# Side-chain replacements in a minibinder against an FeS cluster biogenesis protein

The target is an FeS cluster biogenesis domain-containing protein, or possibly one domain of it. Its site centers on a short helix of mixed hydrophobic and charged residues, flanked by strands and loops.

Target sequence: MITITENAKKYLYDIAKKNDKKFVSFGVSGGGCAGFSYKWDYIDEPDRGHTIFHIKDEVSLAVDKVAEMYIMGAEIDYVQEIMGSFLKINNPLTKSSCGCGESFSV

The binder has 68 residues and meets the site with two helices and the pair of strands between them.

Starting binder: DREMIRRTKEYLDEANYLLRESEAAIRKGKGETKFFKIGNMARSAKELRKILIPARRFLRRLLRRLEN

Structure prediction before any mutation:
């Protein structure tokens, strides 16, 4: 359903370990510059409102079910661009995204 | 792609359920005071609808492409 590239898995593992966390969370909020914003965080205990994607060893990605509705069929990548390195959501059905990948519209 | 269709339908059902629950809260005048916690995010009924209505439209488009 959601594809996570090896680059993204490596980065997610590294930041989770650096922060002594087992879960990186991914969510979506309204009101970003393109209408919606991606939200990355760390959590200790995911719940029934999350879908869990294994990353490596004890580290997993907890995707908010509301967020999953927007990224069904998308790819999560870790990219290096002029503005910096970041996790990028490649979704063929979104109409636009901010250059840094932090906001999008449908 | 049968699995993607099944998952998309499941999320459409969930989106419709949450839209009905949030609508009921708004009809009771609790649109800004009734909160829905999903994952590690809590949203008022009004805020939840702002995100879910476009998400439902997005899922409907995806389903049409997958079934055609």
């Amino acid at each position: 359903m959601i594809t996570i590239t090896e680059n993204a898995k490596k980065y997610l593992y590294d930041i989770a370990k650096k922060n002594d966390k087992k879960f990186v969370s991914f969510g979506v909020s309204g009101g970003g510059c393109a209408g919606f914003s991606y939200k990355w965080d760390y959590i200790d205990e995911p719940d029934r409102g999350h879908t869990i994607f294994h990353i490596k060893d004890e580290v997993s990605l907890a995707v908010d079910k509301v967020a999953e509705m927007y990224i069904m069929g998308a790819e999560i990548d870790y990219v290096q661009e002029i503005m910096g390195s970041f996790l990028k959501i490649n979704n063929p059905l979104t109409k636009s995204s901010c250059g840094c990948g932090e906001s999008f519209s449908v | 792609d049968r699995e993607m269709i099944r998952r998309t339908k499941e999320y459409l059902d969930e989106a419709n359920y949450l839209l009905r629950e949030s609508e009921a809260a708004i009809r009771k005048g609790k649109g800004e005071t009734k909160f829905f916690k999903i994952g590690n995010m809590a949203r008022s009924a009004k805020e939840l609808r702002k995100i879910l209505i476009p998400a439902r439209r997005f899922l409907r488009r995806l389903l049409r492409r997958l079934e055609n």

Every verdict on binding here comes from a prediction, and the structures too are computed rather than measured. Each mutant is built from and compared with the best design so far, called the reference.

## E14V

E14, in the binder's first helix, rests against target M69. E14V is predicted to be unfavorable for binding. The mutant has no reliable modelled pose, so contacts cannot explain the result, though valine's low helix propensity may contribute.

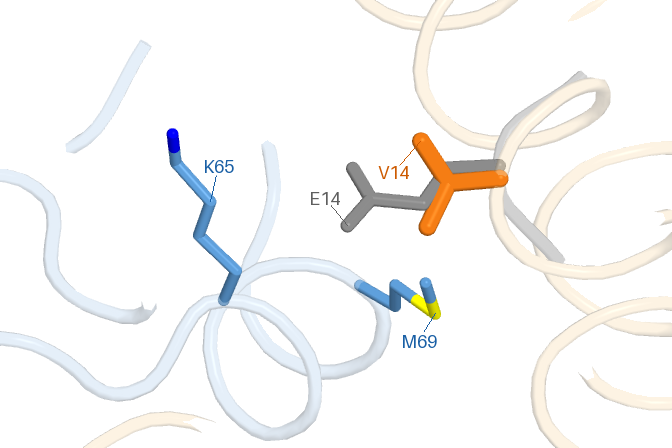
E14V near target K65 and M69, with the old side chain gray, the new one orange and target residues blue. In every panel, a dashed line is a polar contact in that particular model; only those that persist from model to model count as bonds in the text.

## I38V

I38, on the binder's first strand, lies against target V66. With I38V, the design is expected to be a poorer binder than the reference. Its placement is uncertain, but valine is one carbon smaller and may cover V66 less well.

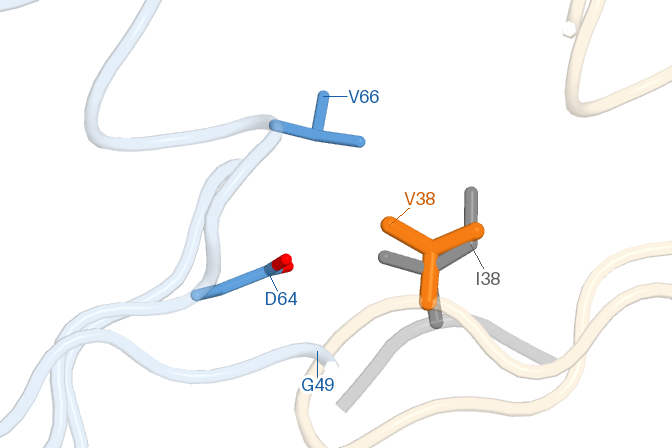
I38V beside target G49, D64 and V66.

## L59P

L59, in the binder's second helix, touches target M69. The L59P mutant is predicted to be a far weaker binder than the reference. No dependable pose emerges. Proline lacks a backbone amide hydrogen and probably disrupts the helix.

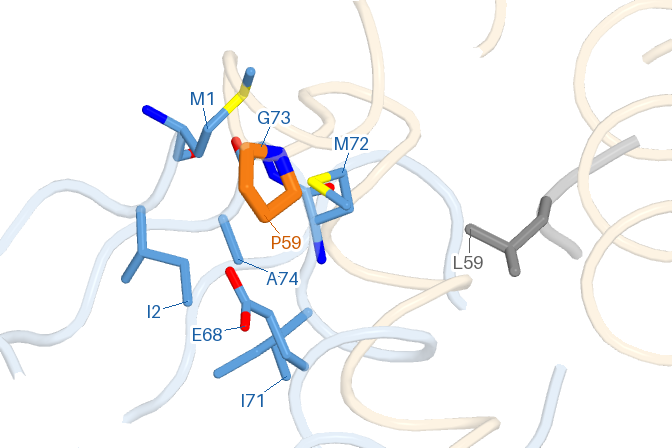
L59P laid onto the earlier design's pose, near target M1, E68, I71 and M72.

## A15W+L59V

Binder A15 and L59 contact target M69 from different helices. The A15W+L59V change badly hurts predicted binding, so the starting design remains the reference. The complex cannot be modelled with confidence. Tryptophan may crowd M69 and valine may weaken the second helix, but their effects cannot be separated.

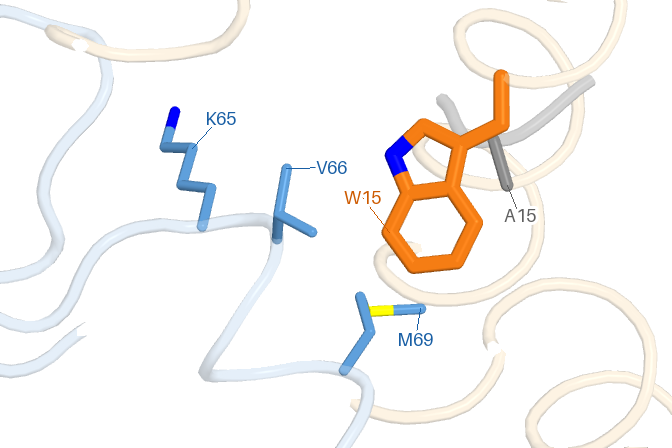
A15W beside target K65, V66 and M69.

## K50F

K50, in the binder's second helix, only grazes target F36. For K50F, computed binding is stronger than that of the reference, and the replacement is carried forward. The new ring lies against target G30 and F36, probably burying surface that lysine leaves exposed. The gain comes despite lost contacts elsewhere, including the backbone hydrogen bond from binder A55 to target Y70.

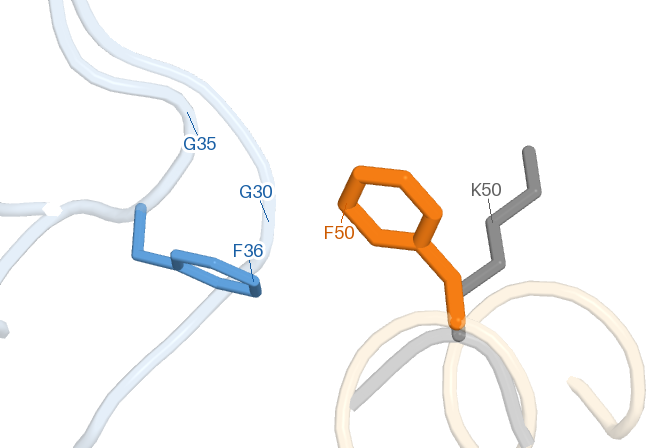
K50F beside target G30, G35 and F36.

## I38W

This replacement puts tryptophan where binder I38 meets target V66. The predicted outcome for I38W is a large loss against the reference. Tryptophan keeps V66 and reaches target G49, but binder K37 loses its salt bridge to target D47, and binder N40 its hydrogen bonds to target H50. The bulky ring probably displaces the neighboring loop.

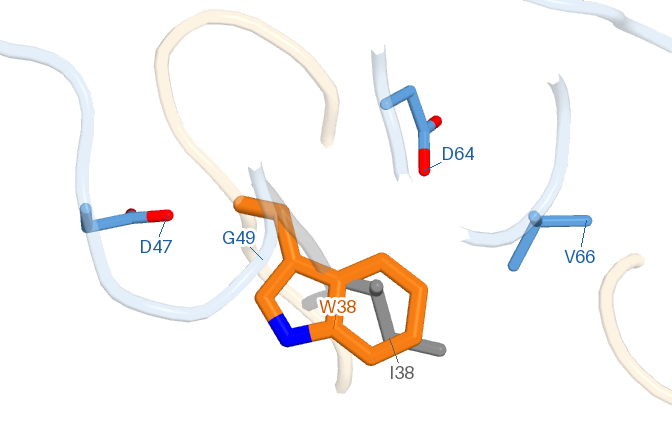
I38W among target D47, G49, D64 and V66.

## F58H

F58, in the binder's second helix, sits against target M69, Y70, N91 and L93. F58H is computed to be favorable for binding, making K50F+F58H the reference. Histidine keeps only L93 of those partners but adds a hydrogen bond to the backbone of target M72. This suggests that satisfying the target's backbone matters more here than broad hydrophobic contact.

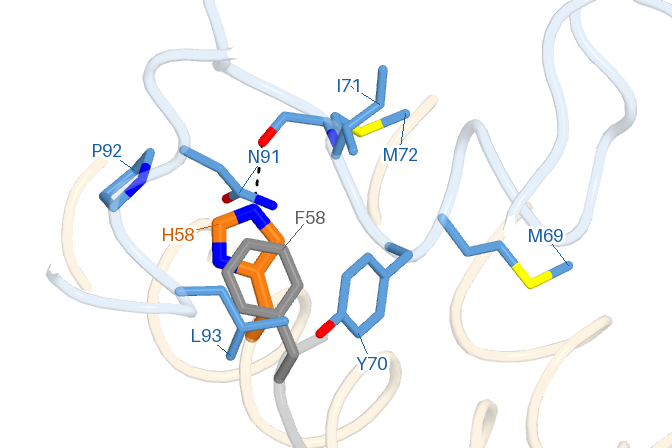
F58H among target M69, Y70, M72, N91 and L93.

## N40S+F50D

Binder loop residue N40 hydrogen-bonds to target S25 and H50 and touches target I43, while binder F50 covers target G30, G35 and F36. With N40S+F50D, the design is expected to bind far more poorly than the reference. Serine merely brushes target D47 and H50, aspartate finds no lasting partner, and binder E47 loses its hydrogen bond to target G30. Serine may be too short to bridge asparagine's partners, though neither replacement is tested alone.

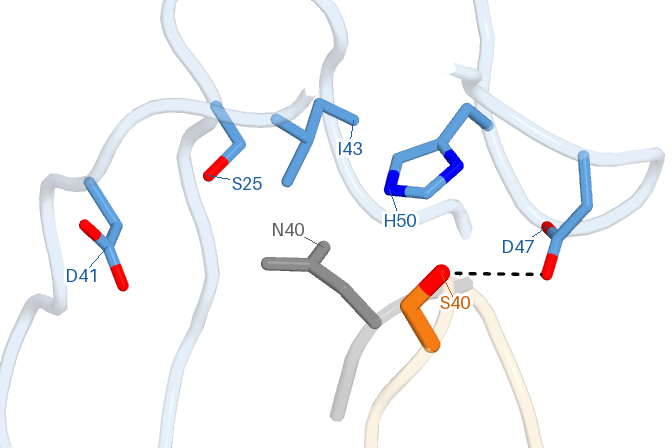
N40S near target S25, I43, D47 and H50.

## I51A

I51, in the binder's second helix, nestles against target V28, S29 and F36. The I51A mutant is modelled as a much weaker binder than the reference. Alanine contacts target Y70 instead, with a backbone hydrogen bond, and binder N40 loses its hydrogen bonds. Removing this hydrophobic bulk seems to let the binder shift.

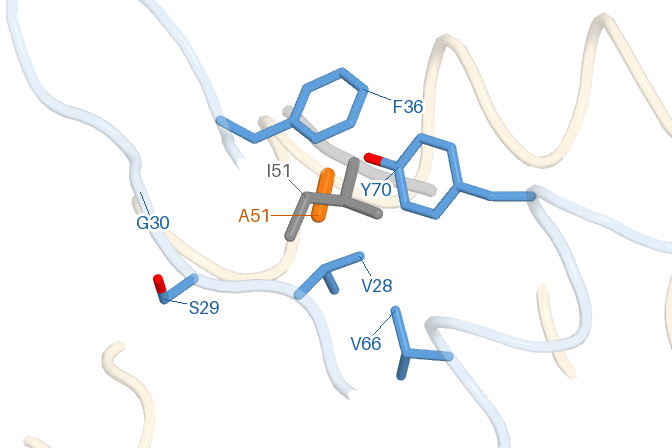
I51A among target V28, S29, F36 and Y70.

## E47N

E47, in the binder's second helix, touches target S29 and hydrogen-bonds to the backbone of target G30. The E47N change sharply hurts computed binding. Asparagine holds no stable contact, and binder N40 loses bonds to target S25 and H50, although the first helix gains contacts. The shorter, neutral side chain probably cannot reach the backbone that glutamate holds.

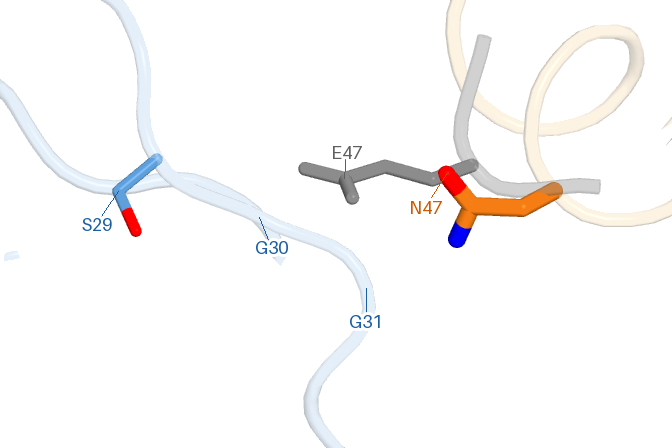
E47N beside target S29, G30 and G31.

## N40S+E47Q

Binder N40 bonds to target S25 and H50, and binder E47 to target G30. For N40S+E47Q, predicted binding is far weaker than that of the reference. Serine bonds to target D64 instead, while glutamine makes no persistent contact. Binder R43 loses its salt bridge to D64 and its hydrogen bond to target V28. The polar network appears to rearrange, and either replacement could be responsible.

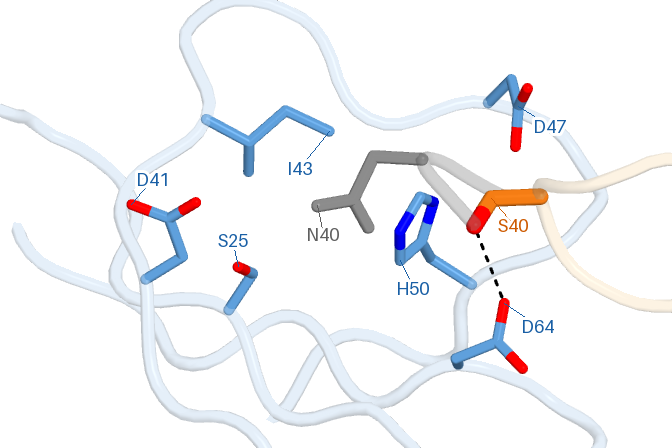
N40S near target S25, H50 and D64.

## I38M+I51F

Binder I38 touches target V66, and binder I51 touches target V28, S29 and F36. The modelled outcome for I38M+I51F is a large loss against the reference. Both positions keep those partners, and phenylalanine adds target G30 and Y70, yet binder N40 loses its hydrogen bonds. One or both new shapes may push that loop out of position, at a cost the extra packing does not repay.

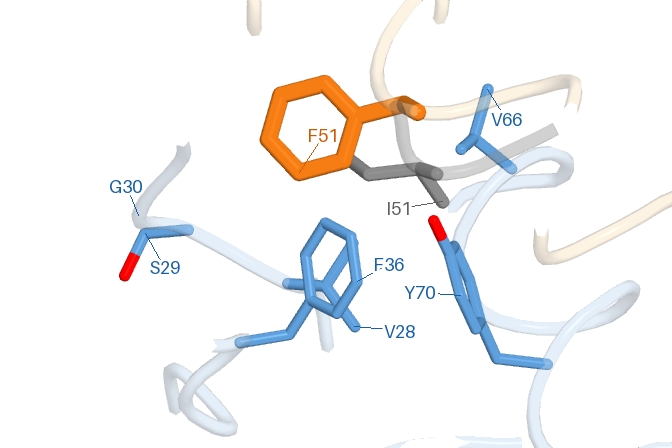
I51F among target V28, S29, G30, F36 and Y70.

## F50K

This replacement restores lysine where binder F50 covers target G30, G35 and F36. F50K is predicted to be unfavorable for binding. Lysine retains only F36, consistent with the ring's advantage over lysine coming from its fit against the target's glycines.

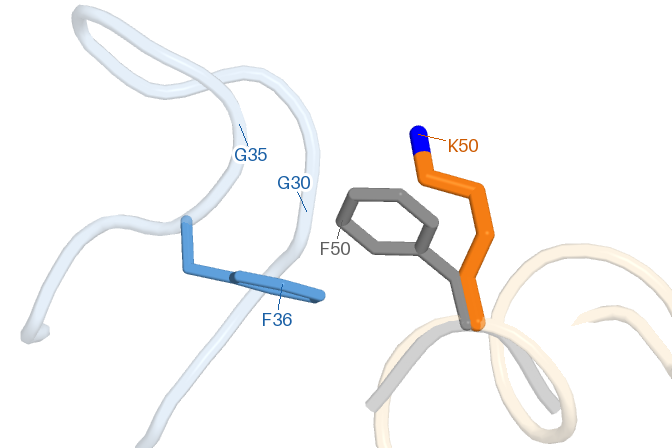
F50K beside target G30, G35 and F36.

## F50D+H58N

Binder F50 lies over target G30, G35 and F36, while binder H58 bonds to the backbone of target M72 and touches L93. With F50D+H58N, the design is expected to be a better binder, and it becomes the reference. Aspartate only skims F36, but asparagine hydrogen-bonds to the backbone of target M69, Y70 and M72. Its amide plausibly caps the end of the target helix, although the gain belongs to the pair. In hindsight, this points toward N40S as the likelier liability in N40S+F50D.

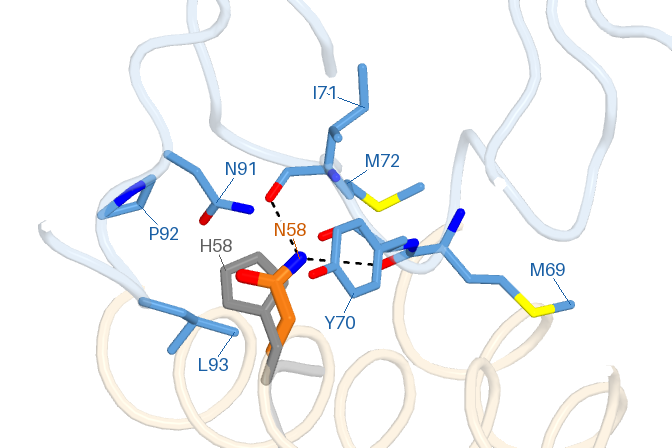
H58N among target M69, Y70, M72 and L93.

## R43N

R43, on the binder's second strand, forms a salt bridge with target D64, bonds to the backbone of target V28 and leans on target V66. The R43N mutant is predicted to be a far weaker binder than the reference. Asparagine makes only glancing contact with target S29, and binder N40 lets go of target H50. Arginine's reach and charge probably both matter.

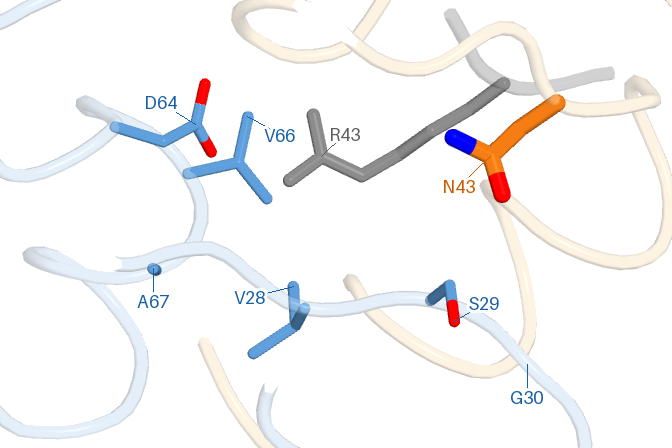
R43N among target V28, S29, D64 and V66.

## Y11R

Y11, in the binder's first helix, hydrogen-bonds to target E68 and rests on both E68 and M72. The Y11R change is about neutral for predicted binding, so the reference stands. Arginine forms a salt bridge with E68, bonds to target T51 and touches target K65, M69 and M72. Repulsion from the positive K65 may offset these additions.

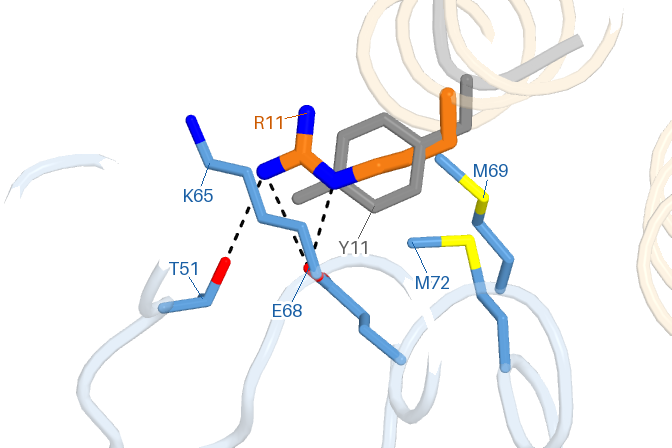
Y11R among target T51, K65, E68, M69 and M72.

## What this target wants from a binder

The best design overall is K50D+F58N relative to the start. It is predicted to bind far better than the starting design, with a confidently modelled interface.

Final binder: DREMIRRTKEYLDEANYLLRESEAAIRKGKGETKFFKIGNMARSAKELRDILIPARRNLRRLLRRLEN

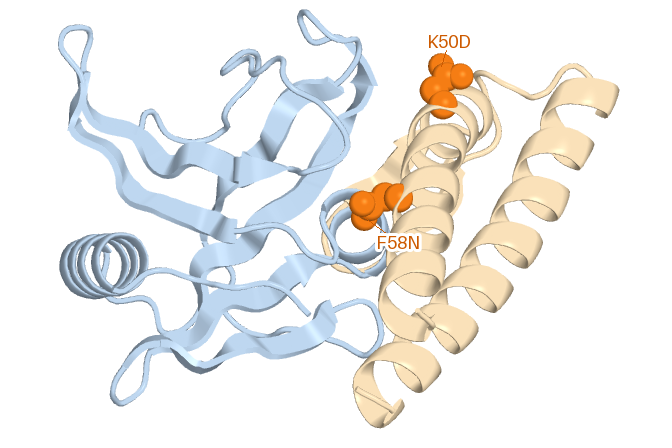
The final complex, with the target pale blue, the binder pale orange and the side chains changed by K50D+F58N as orange spheres.

The predictions favor closely fitted hydrophobic side chains around the target helix: isoleucine at binder position 38 against target V66, isoleucine at 51 against target V28 and F36, and leucine at 59 against target M69. Binder E14 and A15 are best retained on present evidence.

They also favor a polar network that joins binder N40 to target S25 and H50, binder R43 to target D64 and V28, and binder E47 to target G30. Many large predicted losses coincide with broken N40 hydrogen bonds, even when the replacement lies elsewhere, so that loop deserves checking after any change.

At binder position 58, the preference is for a hydrogen-bond donor facing the target backbone, either histidine or, alongside binder D50, asparagine. Position 50 does better with phenylalanine than lysine, yet needs no ring in that pairing. Position 11 accepts tyrosine or arginine. The predictions argue against proline at 59, shorter side chains at 43, 47 or 51, and either shrinking or enlarging I38, even when the replacement brings new contacts.